The target is aldoketomutase from Burkholderiaceae.

Target sequence: MSKFLHLMIRVESLDRSIAFYQNAFGMRESHRLDFDTFTLVYLRDPESGAEIELTLNKGTTTPYTHGTGYGHVAFAVDDIEAFRDRLLSLGLQPGDLKSLTHNGAIAARFFFITDPDGYKIEVLSREGHYV

Starting minibinder sequence: GLSPEDRRYARRVVGSDEFLLELYEEALAKVGDPDRAEAEVRESFALTALANSGPAAAERVARVLRLYFEELRRRQ

A model of the two together, with the target as the first chain:
């Protein structure tokens, strides 16, 4: 048996990314490993226990490219309209609330937001499959 | 004091008083000083606003949350 642990992303600023995931999504720093040329910080989702691993490569000053194959991570939220309004109040720029339709039925309600390094995040209403 | 508009804004920013106080208590455990703990929490929210909407948004968040902490202290 295996257990899913984390997704890793490379970031330009640890403080900026920690603040973003903490204040937008309630993630909390769970572990930190500081090495000569890089630092790893783990942010834990309190509900699931899953983590985002932030990698800071020391000395890097140019933005990372994400290639053509990067997708996104996703969070489920209970009141998606209120959650979106909250993100606006934090000074963030969430996209429009949309619906995904499959075979004539709504399969998901969602919007996207971008983290401080340009990584896309899907925010979904906690309903149907996304619970 | 906080205007009604700024109070509503502060509540939206923090999500809940319980979450804000949890962040404050964690900061207090690390720094041992109430004023520094509050400043760390405010600066964290301000940094998020700065990164996404620039200095004016960050200054608004920091100012509003300073007054919001003052209001919460008076309720205790």
């Amino acid at each position: 048996m295996s257990k899913f642990l984390h997704l890793m992303i490379r970031v330009e600023s640890l403080d900026r990314s920690i603040a973003f995931y903490q204040n937008a999504f309630g993630m909390r720093e769970s572990h930190r490993l500081d090495f000569d040329t890089f630092t790893l910080v783990y942010l834990r989702d309190p509900e699931s226990g899953a983590e985002i691993e932030l990698t800071l490569n020391k000395g890097t000053t140019t933005p990372y490219t994400h290639g053509t194959g990067y997708g996104h991570v996703a969070f489920a939220v209970d009141d998606i309209e209120a959650f979106r309004d909250r993100l606006l109040s934090l000074g963030l720029q969430p996209g429009d609330l949309k619906s995904l339709t499959h075979n004539g039925a709504i399969a998901a309600r969602f919007f996207f937001i971008t983290d401080p390094d340009g990584y896309k995040i899907e925010v979904l209403s906690r309903e149907g499959h996304y619970v | 004091g906080l205007s009604p508009e700024d109070r509503r804004y502060a509540r939206r920013v923090v999500g809940s008083d319980e979450f804000l106080l949890e962040l404050y208590e964690e900061a207090l455990a690390k720094v041992g000083d109430p004023d520094r703990a509050e400043a760390e929490v405010r600066e964290s929210f301000a940094l998020t606003a700065l990164a996404n909407s620039g200095p004016a948004a960050a200054e608004r968040v920091a100012r509003v949350l300073r007054l919001y902490f003052e209001e919460l202290r008076r309720r205790q």

Every structure described here is a computed model, and every binding outcome is a prediction drawn from such models rather than a measurement.

## Variant 1: Leu47Gln

Leu47, in helix 3 of the binder, rests against the target's Asp15 and Arg16. Its replacement with glutamine is predicted to be harmful. The variant cannot be placed reliably on the target, so its contacts are unknown. Leucine may suit the nonpolar stretches of these two charged side chains better than a polar amide does.

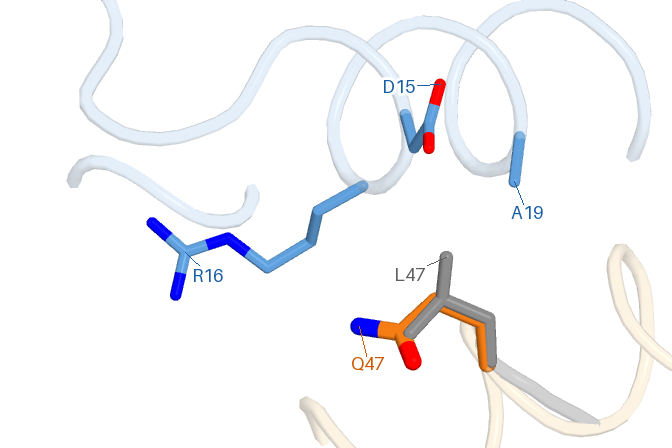
Leu47Gln beside target Asp15, Arg16 and Ala19, with the old side chain in gray, the new one in orange and the target's residues in blue. Here and below, any dashes link polar atoms that lie close in one sampled model; only those that persist from model to model count as bonds in the text.

## Variant 2: Ser53His

Histidine replaces Ser53, a helix 3 residue that touches target Gly91 and hydrogen bonds to its backbone. The variant ranks worse than the parent sequence and yields no dependable model of the complex. A short hydroxyl side chain can approach a backbone closely, and an imidazole ring is probably too bulky to do the same here.

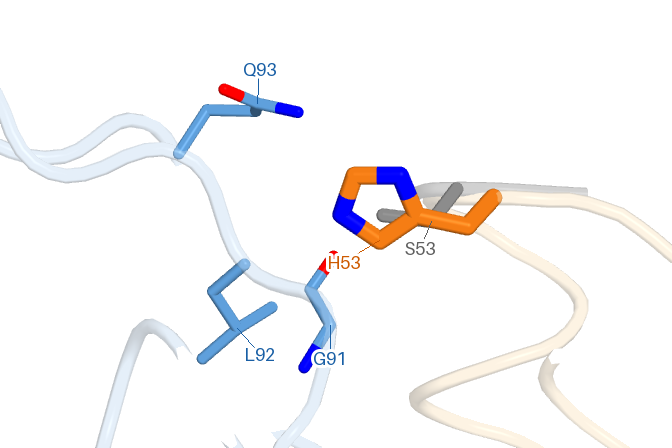
Ser53His with target Gly91, Leu92 and Gln93.

## Variant 3: Ser44Asp

Ser44 of helix 3 hydrogen bonds to target Asn23 through both its side chain and its backbone. With aspartate in its place, predicted affinity falls. The binding geometry becomes uncertain, but one plausible cost is that of stripping water from a charged group where a neutral hydroxyl sufficed.

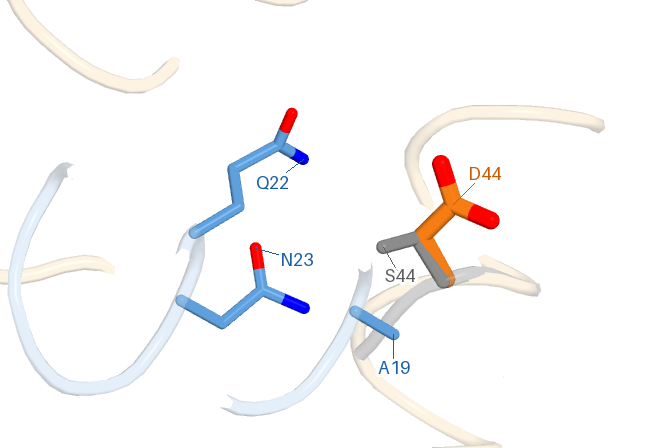
Ser44Asp, laid onto the pose of the parent sequence, with target Ala19, Gln22 and Asn23.

## Variant 4: Glu22Ile

In helix 2, the binder's Glu22 forms a salt bridge with target Arg28. Changing it to isoleucine is expected to hurt. No trustworthy arrangement of the two chains emerges, and the likely explanation is that a hydrocarbon side chain offers nothing to balance the arginine's positive charge.

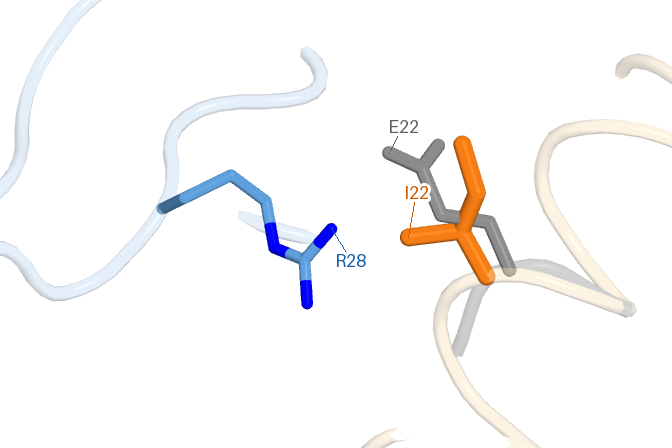
Glu22Ile with target Arg28.

## Variant 5: Glu22Trp

The same binder glutamate, the partner of target Arg28, now becomes tryptophan. This variant ranks worse, and its position on the target is unresolved. Although an indole ring can stack against arginine, it appears to be no substitute for a negative charge at this site.

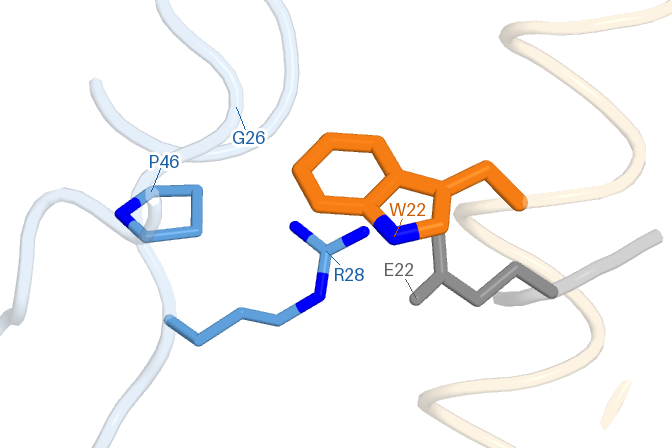
Glu22Trp with target Gly26, Arg28 and Pro46.

## Variant 6: Phe19Gln

Phe19 of helix 2 lies against the target's Gln22 and Gly26. Glutamine at this position is predicted to be harmful, so the starting design remains the parent sequence. The model is too uncertain to show new contacts. Because glycine leaves its backbone exposed, a flat aromatic ring may cover this patch better than a flexible polar chain.

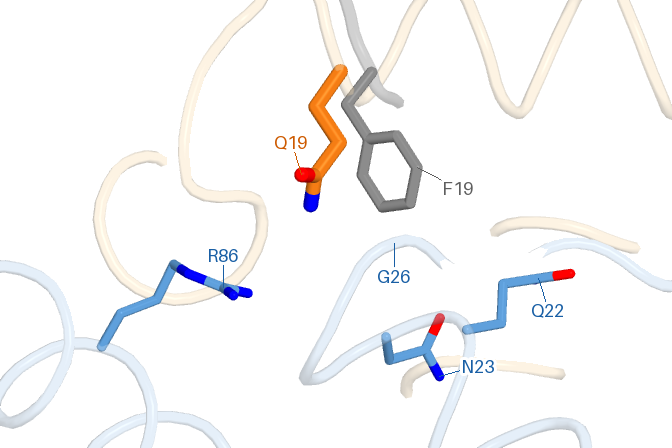
Phe19Gln with target Gln22, Asn23, Gly26 and Arg86.

## Variant 7: Ala57Lys

Lysine replaces Ala57, a helix 4 residue with no consistent contact with the target. The replacement is predicted to be helpful and is carried forward in the new parent sequence. Lys57 just grazes target Leu88 and Gly91, which is too little contact to explain the gain with confidence. Its length may extend the edge of the interface, and its positive charge may suit the backbone carbonyls at the end of the target helix there.

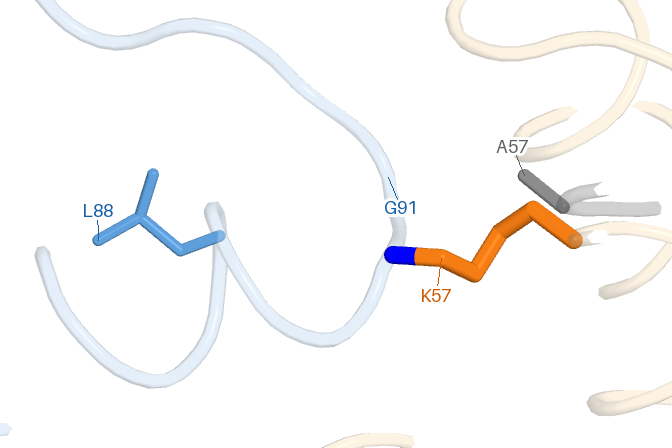
Ala57Lys with target Leu88 and Gly91.

## Variant 8: Glu26Asn

Glu26 provides helix 2 with a second salt bridge to target Arg28. When it becomes asparagine, predicted affinity falls relative to the parent sequence, which now contains Lys57. Asn26 still touches Arg28 and hydrogen bonds to it, but a neutral amide presumably attracts the arginine less than a carboxylate does. Nearby contacts also shift: binder Phe19 exchanges target Gln22 for Asn23, and the backbone hydrogen bond to Asn23 passes from binder Ser44 to Phe45.

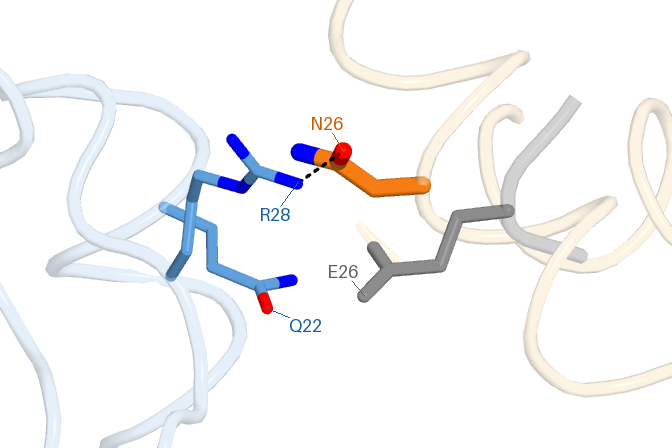
Glu26Asn with target Gln22 and Arg28.

## Variant 9: Asn52Leu

Asn52, in helix 3, contacts target Leu92 and uses its backbone to hydrogen bond to Gln93 in the same loop. Leucine here is predicted to be harmless but brings no advantage, and it is not kept. Leu52 preserves both interactions and also reaches target Phe20. The added hydrophobic contact may be worth little, or may be offset by the cost of accommodating a branched side chain.

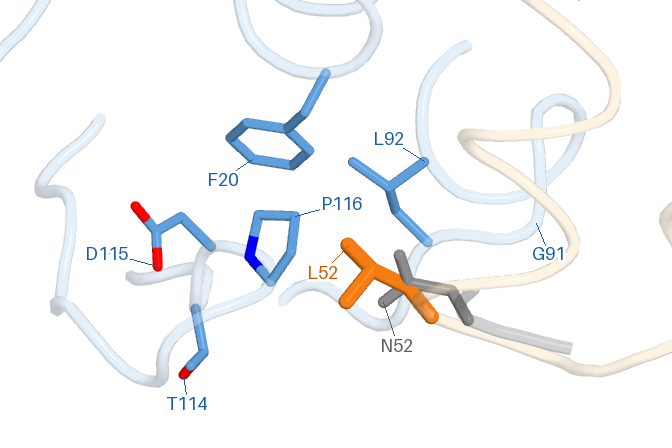
Asn52Leu with target Phe20, Gly91, Leu92, Thr114, Asp115 and Pro116.

## Variant 10: Arg12Ser

Serine takes the place of Arg12 in helix 1, whose side chain hydrogen bonds to target Ser89 and whose backbone bonds to target Arg86. The variant ranks about level with the parent sequence, which is retained. Ser12 still bonds to Ser89, while the backbones of binder residues 12 and 13 both lose their bonds to Arg86. Neither those bonds nor the long cationic side chain appears essential.

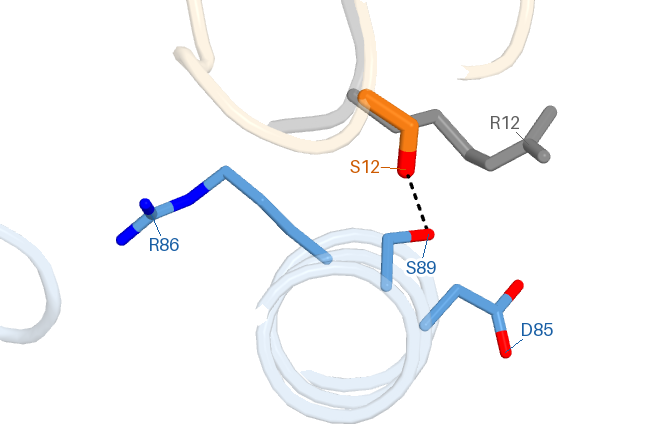
Arg12Ser with target Asp85, Arg86 and Ser89.

## Variant 11: Glu22Asp

This replacement shortens binder Glu22, salt-bridged to target Arg28, by one methylene group. Predicted affinity is essentially unchanged, and glutamate stays. Asp22 makes only marginal contact with the arginine. Set beside the isoleucine and tryptophan variants, this suggests that a negative charge near Arg28 matters more than a closely formed salt bridge from this position.

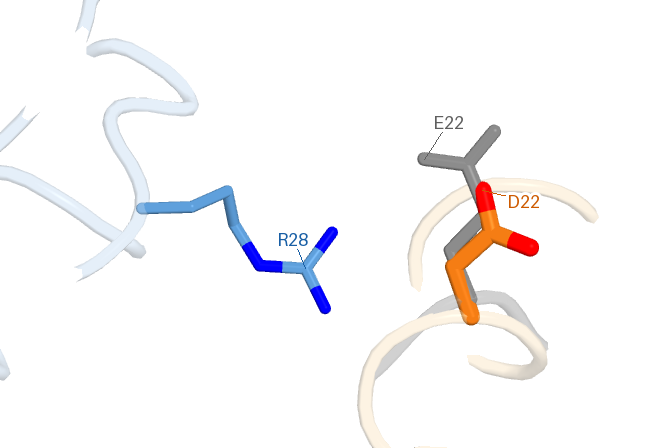
Glu22Asp with target Arg28.

## Variant 12: Phe45Asp

Phe45 of helix 3 touches both Asn23 and Leu90, which belong to separate helices of the target. Replacing it with aspartate is expected to hurt severely. The complex can no longer be modeled with confidence. The replacement probably carries two costs, removing a broad nonpolar surface and putting a charge next to the target's leucine.

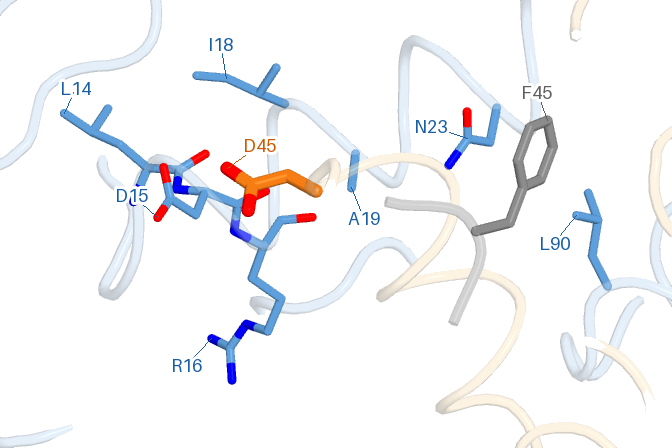
Phe45Asp, laid onto the pose of the parent sequence, with target residues including Ala19, Asn23 and Leu90.

## Variant 13: Glu26Asp

Binder Glu26, the other acidic partner of target Arg28, is shortened to aspartate. The change is predicted to be neutral and is not carried forward. Asp26 maintains the salt bridge. Since asparagine is almost the same size and ranks worse, charge seems to be the important property at this position, with some latitude in length.

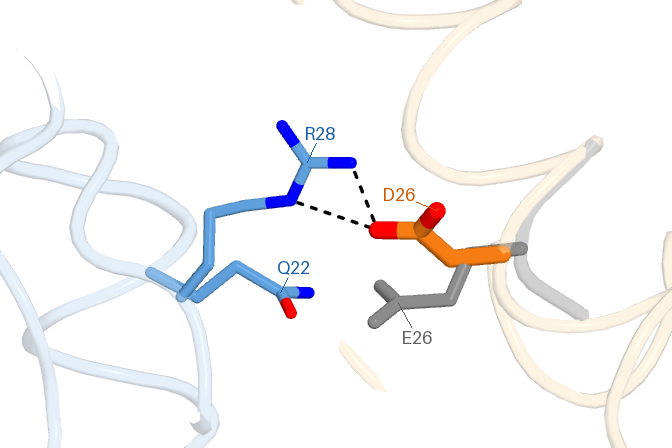
Glu26Asp with target Gln22 and Arg28.

## Variant 14: Leu47Ala

Alanine replaces the helix 3 leucine that lies against target Asp15 and Arg16. The variant ranks worse than the parent sequence. Ala47 has no lasting contact with the target, and its neighbor Thr48 loses a hydrogen bond to the backbone of target Ala19. Together with the glutamine variant, this implies that position 47 needs both reach and nonpolar character.

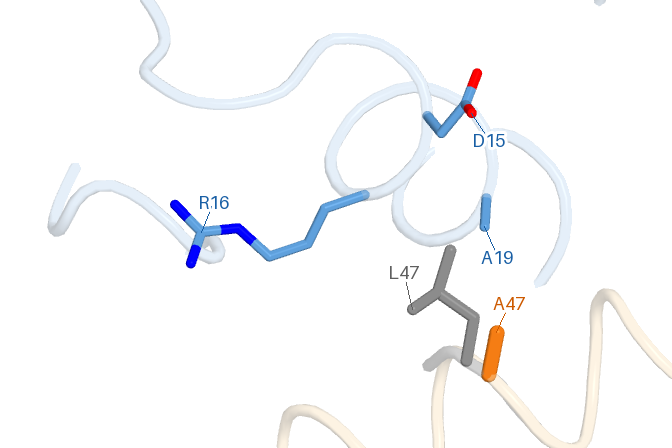
Leu47Ala with target Asp15, Arg16 and Ala19.

## Variant 15: Glu22Trp with Lys57

Tryptophan again replaces the binder's Glu22, which pairs with target Arg28, this time in the parent sequence carrying Lys57. Predicted affinity falls sharply, and the model gives no reliable placement of the binder. Lys57 evidently does not compensate, and the loss of negative charge, perhaps compounded by bulk, remains the likely cause.

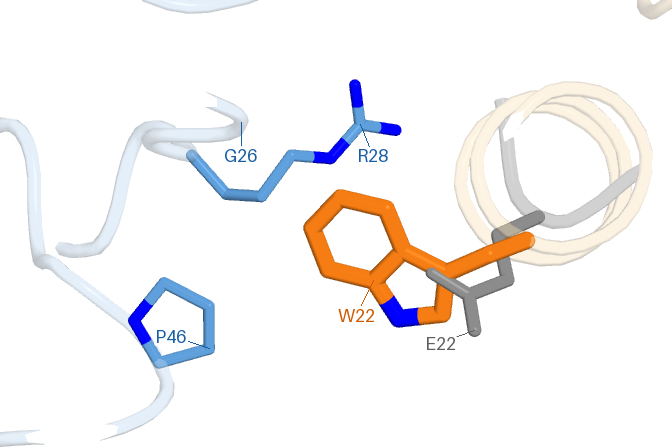
Glu22Trp beside target Gly26, Arg28 and Pro46.

## Variant 16: Asn52Ala

Asn52 of helix 3, which touches target Leu92 and bonds through its backbone to Gln93, is reduced to alanine. The variant ranks far better and becomes the parent sequence. Ala52 keeps both interactions, while binder Val13 loses its backbone hydrogen bond to target Arg86, so the contacts do not explain the gain. Alanine favors a helix more than asparagine does and has no amide to desolvate. Leucine shares those properties yet gives no benefit, which suggests that small size also matters, perhaps by letting the helix settle against the target loop.

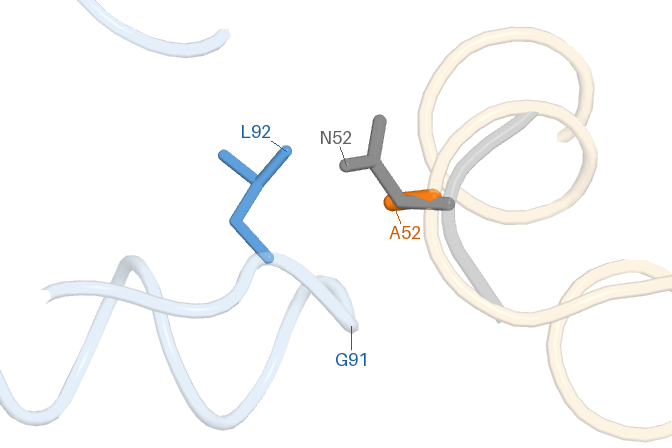
Asn52Ala with target Gly91 and Leu92.

## Variant 17: Leu23Phe

In the parent sequence containing Ala52 and Lys57, Leu23 of helix 2 contacts target Gln22 and Arg28. Its replacement with phenylalanine is predicted to be harmful and is not kept. The ring only brushes target Gln22 and Asn23. Binder Phe19 and Ser44 lose their interactions with Gln22, and Ala52 loses its bond to target Gln93. In exchange, binder Glu26 adds close contact with target Arg28, Thr48 bonds to the backbone of target Phe20, and Lys57 meets target Leu90. Such scattered changes suggest that the larger ring nudges the whole binder into a poorer fit.

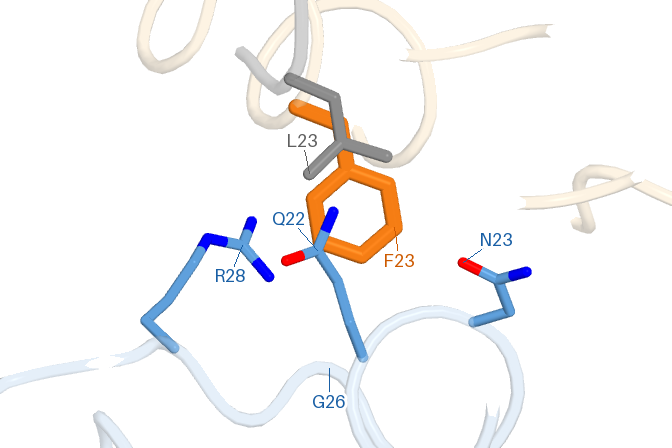
Leu23Phe with target Gln22, Asn23, Gly26 and Arg28.

## The resulting design and the target's preferences

The best design is variant 16, which combines Asn52Ala with Ala57Lys. It ranks far better than the starting design, and its interface is modeled with confidence.

Final sequence: GLSPEDRRYARRVVGSDEFLLELYEEALAKVGDPDRAEAEVRESFALTALAASGPAKAERVARVLRLYFEELRRRQ

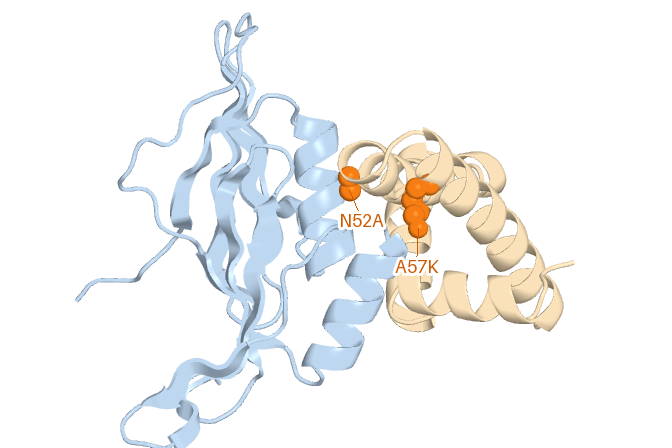
The whole final complex, with the target in pale blue, the binder in pale orange and the side chains of Ala52 and Lys57 as orange spheres.

The predictions favor a binder whose helix 3 carries much of the interface through a mixture of large nonpolar and small side chains. Phe45 lies against target Asn23, and Leu47 against target Asp15 and Arg16. Small residues are preferred at the other tested sites on this helix: serine at 44 to bond with target Gln22 and Asn23, alanine at 52 beside target Leu92, and serine at 53 to bond with the backbone of target Gly91. Binder Thr48 engages target Ala19, Phe20, Asn23 and Leu90, although no variant tests its importance.

On helix 2, the predictions favor an aromatic ring at 19, leucine over phenylalanine at 23, and acidic residues at 22 and 26 facing target Arg28, where either glutamate can individually become aspartate. Lysine is preferred to alanine at binder position 57, near target Gly91, whereas position 12 accepts serine as readily as arginine. The changes to avoid, by these predictions, are removing either negative charge near Arg28, introducing aspartate at 44 or especially 45, placing a polar amide at 19 or 47, trimming Leu47, and adding bulky rings at 22, 23 or 53.